User: The target is a type II toxin-antitoxin system RelE/ParE family toxin from Acidobacteriota.

Target sequence: MAGSGDPQEGFAAGFTPAGPQKVKRTGLRLSEAAAADIVEQADRYKEQSGPPLAKRWEKAVTSALLRVLENPRAGTICTFRRAELSGVRRVPVAGFRKHLIFYQFRGAEILVLRVLHGARDLESLR

Starting nanobody, numbered sequentially like the target: EVQLLESGGGLVQAGDSLRLSCAASGRLFIYYNMGWFRQAPGKEREFVAAISNLGGNTYYADSVKGRFTISRDNAKNTVYLQMNSLKPEDTAIYYCAASYDPRPSDYGRPGGYTYWGQGTQVTVSS

Advisor: All structures and effects on binding here are computed predictions, not measurements.

User: What happens with G to R at position 55 and R to L at position 109 of the binder?

Advisor: The calculation favors this candidate, which becomes the working design. In CDR2, R55 rests against target L69 and hydrogen bonds to its backbone, where glycine had no stable contact. In CDR3, position 109 lets go of target F11, and binder R103 moves away from the like-charged target R29.

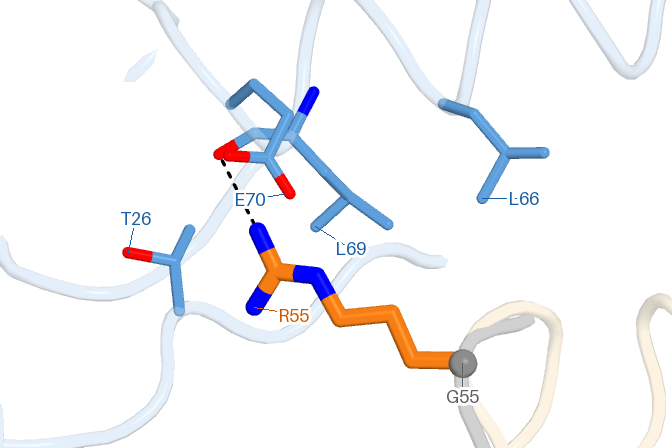
G to R at position 55, with the old side chain gray, the new one orange, and target T26, L66, L69 and E70 blue. Throughout, dashed lines are the polar contacts of just the one model drawn; the description keeps to bonds found in a majority of the models.

User: And Y to L at positions 31 and 100, with P to I at position 102?

Advisor: These are favored and carried forward. In CDR1, L31 keeps tyrosine's contacts with target L30 and L65 but loses its hydrogen bonds to target T62. L100 forms a backbone hydrogen bond with target strand residue L30, which Y100 only brushed, while I102 grazes target R29. Smaller side chains may let the loops settle closer.

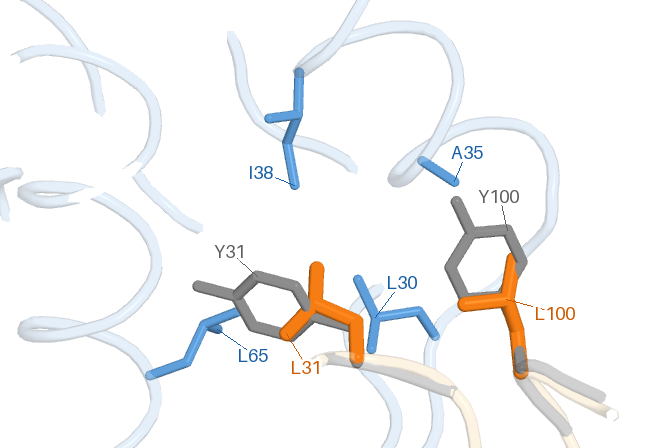
Y to L at positions 31 and 100, with target L30, A35, I38 and L65.

User: What about N to W at position 53 and G to Y at position 111?

Advisor: The pair is strongly disfavored and dropped. Binder N53 hydrogen bonded to the backbone of target L28, while G111 had no lasting partner. Added bulk may be responsible, but no reliable complex emerges to show it.

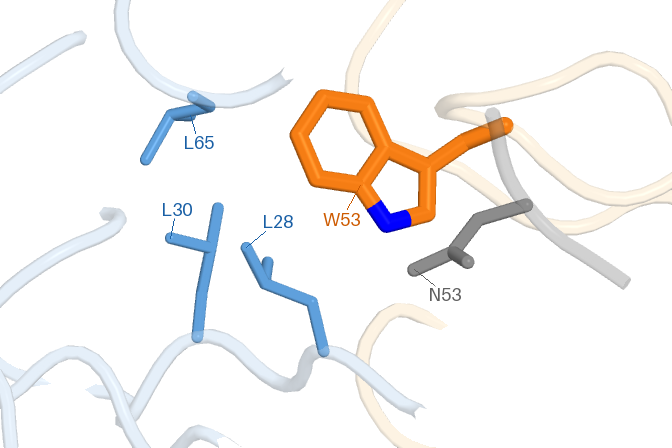
N to W at position 53, with target L28, L30 and L65.

User: How about L to E at position 31, N to G at position 53 and S to R at position 105?

Advisor: The result is about level, so the working design stays. Binder E31 trades contact with target L65 for a hydrogen bond to target T62, and R105 only skims target F11. G53 loses the bond to target L28, which therefore seems dispensable here.

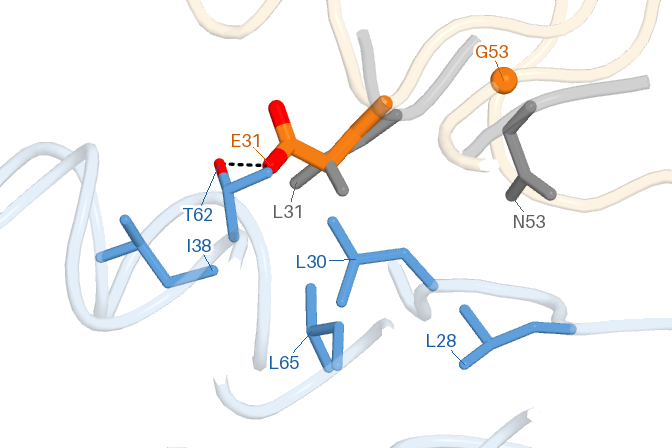
L to E at position 31 and N to G at position 53, with target L28, L30, T62 and L65.

User: And L to A at position 28 with L to S at position 54?

Advisor: The calculation strongly disfavors them, and neither is kept. Binder L28 lay against target A35, I38 and V39, and binder L54 against target L28, L66 and L69. Shortening both plausibly uncovers two hydrophobic patches, though the new arrangement is too uncertain to inspect.

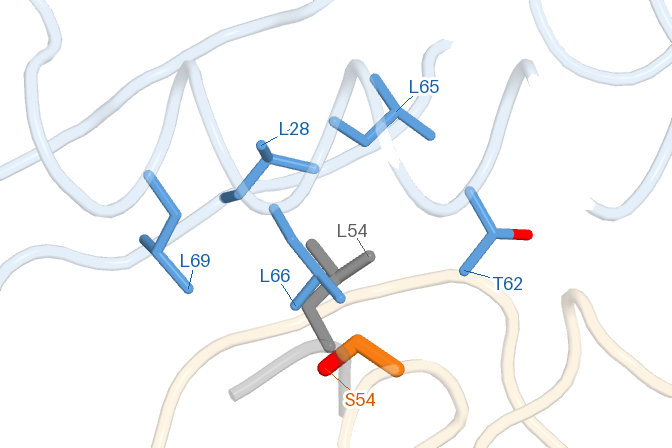
L to S at position 54, with target L28, L65, L66 and L69.

User: What of L to V at position 54, Y to F at position 107 and P to A at position 110?

Advisor: This candidate is also heavily disfavored and discarded. Binder V54 still meets target L66 and L69 but loses target L28, suggesting valine is too short to span the patch. The other two positions have no regular contact before or after.

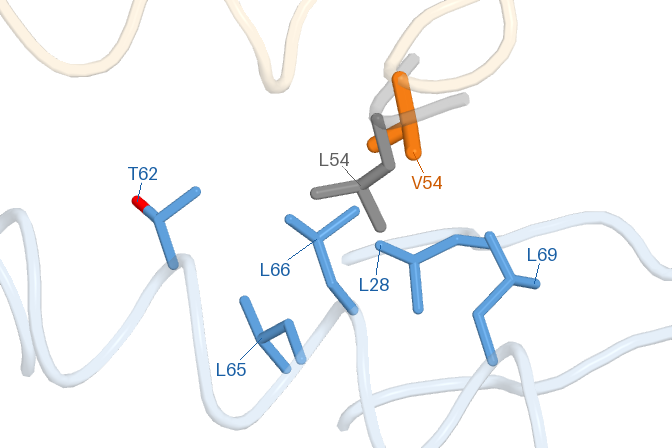
L to V at position 54, with target L28, L65, L66 and L69.

User: How do L to Y at position 31, N to D at position 57 and L to G at position 109 fare?

Advisor: They make little difference and are not adopted. Binder Y31 regains its hydrogen bonds to target T62, and D57 turns a faint touch on target R25 into a salt bridge. Losses may offset these gains: position 109 leaves target A12, and binder L28 leaves target I38.

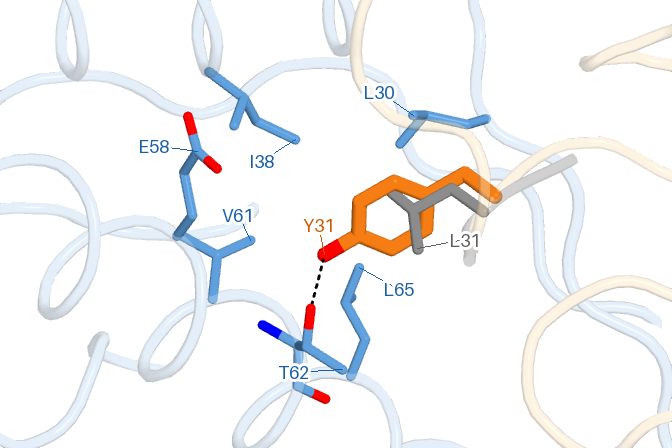
L to Y at position 31, with target L30, I38, T62 and L65.

User: And R to G at position 55 with S to A at position 105?

Advisor: Together they are disfavored by a wide margin, leaving the working design unchanged. Glycine gives up arginine's contact with target L69, and CDR1 loses contacts with target A35 and V39. Since binder S105 only brushed target F15, losing R55 is the likelier cause.

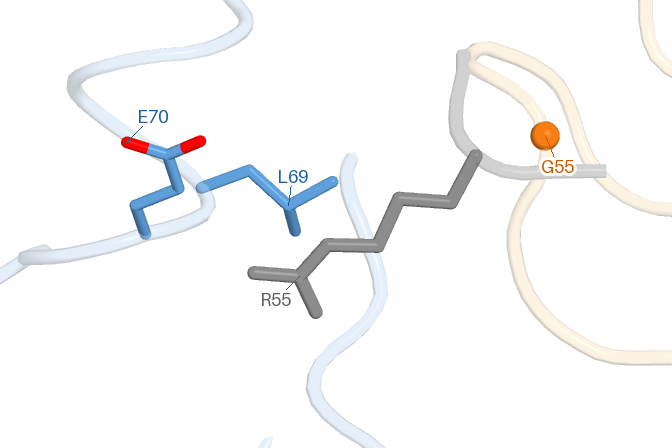
R to G at position 55, with target L69 and E70.

User: What about N to E at position 57, R to Y at position 103 and G to L at position 108?

Advisor: The calculation disfavors the set, so it is dropped. Binder Y103 replaces a like-charge pairing with target R29 by a hydrogen bond and still touches target E109. Positions 57 and 108 make marginal contacts at most, so the contacts do not explain the result.

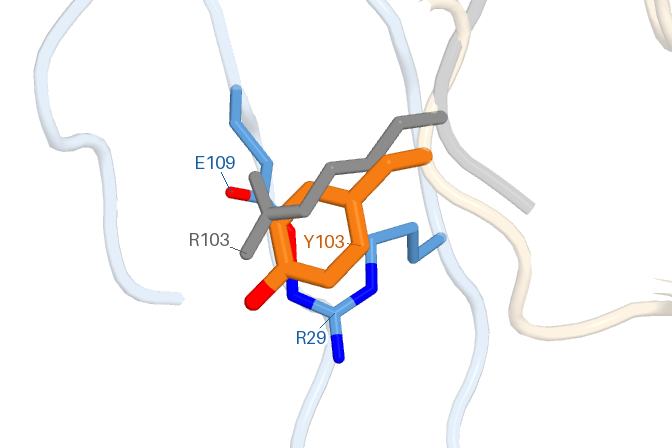
R to Y at position 103, with target R29 and E109.

User: And I to P at position 30 with S to T at position 52?

Advisor: This pair is favored and enters the working design. Binder P30 touches target T62 less than isoleucine did, and position 52 has no stable partner either way. The benefit may come through loop shape: as the binder shifts, its L54, L100 and P104 gain packing against target L65, L30 and E109, respectively.

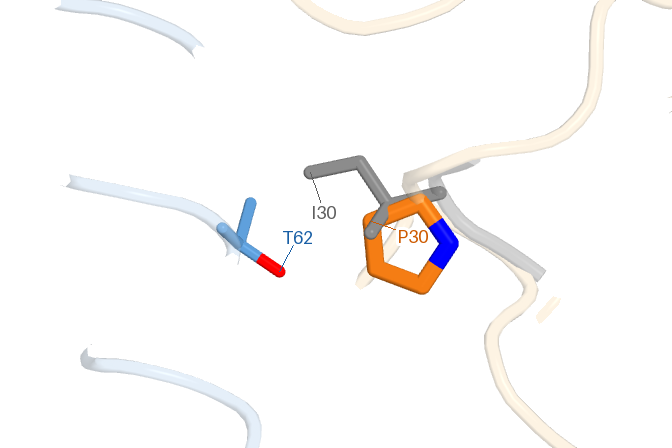
I to P at position 30, with target T62.

User: What do D to E at position 106 and L to F at position 109 do?

Advisor: The calculation is essentially indifferent, and neither is kept. Binder F109 reaches target G10 and F11, unlike the leucine, while position 106 stays unengaged. Covering this region seems to add little.

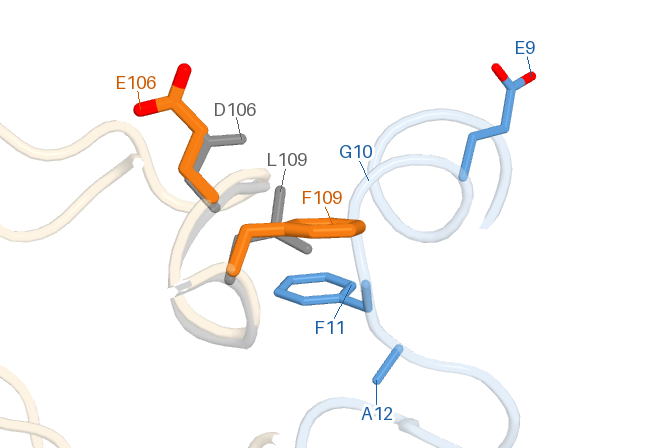
L to F at position 109 and D to E at position 106, with target E9 through A12.

User: How about N to P at position 53, L to Y at position 54 and S to Q at position 105?

Advisor: They are strongly disfavored and set aside. Binder P53 touches target L28 but loses the hydrogen bond, and position 105 remains free. Y54 bonds to the backbone of target T62 but leaves target L28. CDR1 loses contacts with target A35 and V39, perhaps because the larger ring displaces the binder.

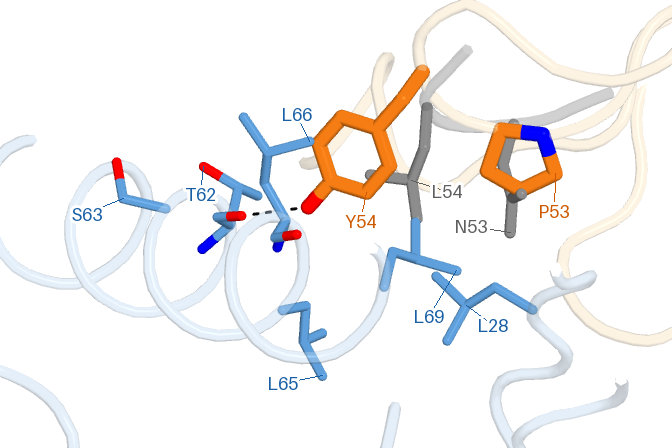
L to Y at position 54 and N to P at position 53, with target L28, T62, L66 and L69.

User: And L to G at position 28, R to G at position 55 and Y to K at position 59?

Advisor: This candidate is sharply disfavored and goes no further. The mutations replace side chains that met target A35, I38 and V39, target L69 and E70, and target F15, respectively. No dependable structure results, and their effects cannot be separated.

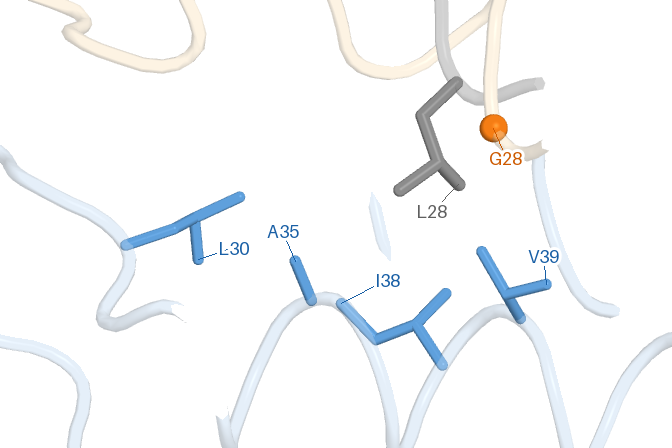
L to G at position 28, with target L30, A35, I38 and V39.

User: What about N to L at position 53 and L to M at position 54?

Advisor: The calculation disfavors them, so the working design stands. Binder M54 meets the same target leucines as before, while L53 swaps its hydrogen bond to target L28 for nonpolar contact. CDR1 slides from target A35 and V39 toward E58. Covering the leucine patch is apparently not enough.

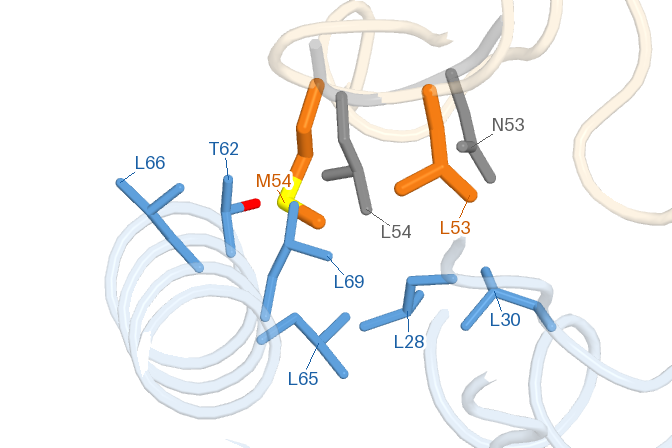
L to M at position 54 and N to L at position 53, with target L28, L65, L66 and L69.

User: And L to I at position 31 with L to F at position 54?

Advisor: These are heavily disfavored and left out. Binder I31 keeps target L30 but loses T62 and L65, while F54 exchanges target L28 for T62. Binder R55 also leaves target L69. Both replacements are hydrophobic, so shape probably matters.

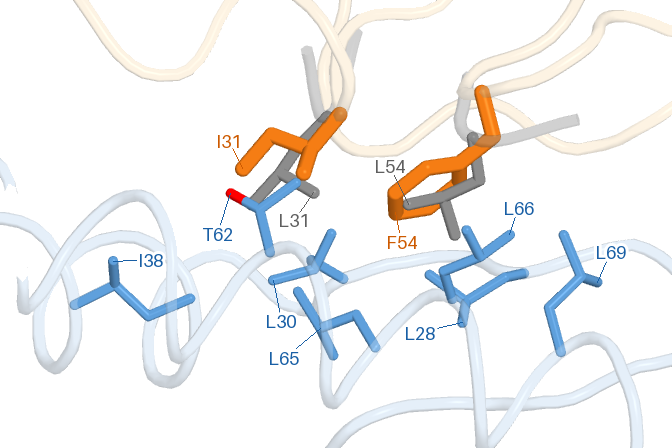
L to F at position 54 and L to I at position 31, with target L28, L30, T62 and L65.

User: What happens with R to S at position 27 and T to S at position 58?

Advisor: It is roughly a tie, and the working design is retained. Binder S27 touches target E58 but lacks arginine's salt bridges to target D43 and E58, while position 58 stays peripheral. Binder L28 also moves from target A35 and V39 to E58, so that slide alone need not be costly.

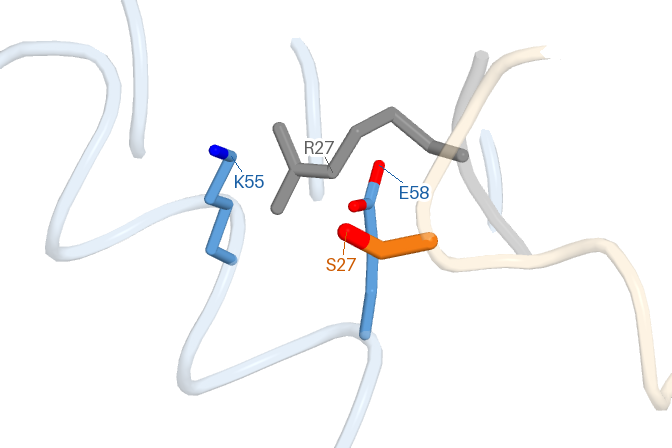
R to S at position 27, with target K55 and E58.

User: And N to Y at position 57 with I to R at position 102?

Advisor: The pair is disfavored and not kept. Binder Y57 presses more fully against target R25, but binder L54 loses target L66. R102 grazes target R29 as isoleucine did, and its positive charge may be unwelcome there.

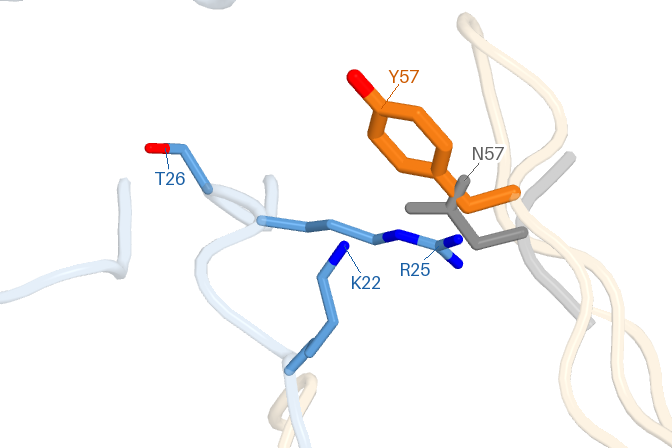
N to Y at position 57, with target K22, R25 and T26.

User: Which design comes out best overall?

Advisor: The working design, which the calculation strongly favors over the start, with P30, L31, T52, R55, L100, I102 and L109 as its new residues: EVQLLESGGGLVQAGDSLRLSCAASGRLFPLYNMGWFRQAPGKEREFVAAITNLRGNTYYADSVKGRFTISRDNAKNTVYLQMNSLKPEDTAIYYCAASLDIRPSDYGLPGGYTYWGQGTQVTVSS

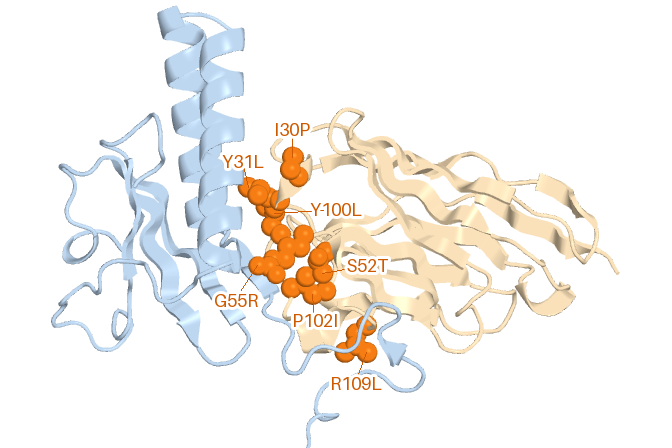
The final complex, with the target pale blue, the binder pale orange and changed side chains as orange spheres.

User: What does this target want from a binder?

Advisor: The predictions favor well-fitted hydrophobic side chains, although mutations always came in groups, so individual roles are inferred. The clearest preference is leucine at binder position 54, spanning target L28, L65, L66 and L69, beside a long arginine at 55 lying along target L69 and E70. Binder L28 covers target A35, I38 and V39, and the aromatic binder F47 and Y59 meet target F15.

Polar contacts complete the modelled interface: binder L100 and Y60 pair backbones with target L30 and T16, while binder D101 and R103 form salt bridges with target R29 and E109. Binder position 31 appears to accept leucine, tyrosine or glutamate, and salt bridges from 27 or 57 bring no evident advantage.

The predictions argue against replacing binder L54, especially with a smaller or aromatic residue, stripping the side chains at 28 or 55, or putting bulky residues or proline at 53.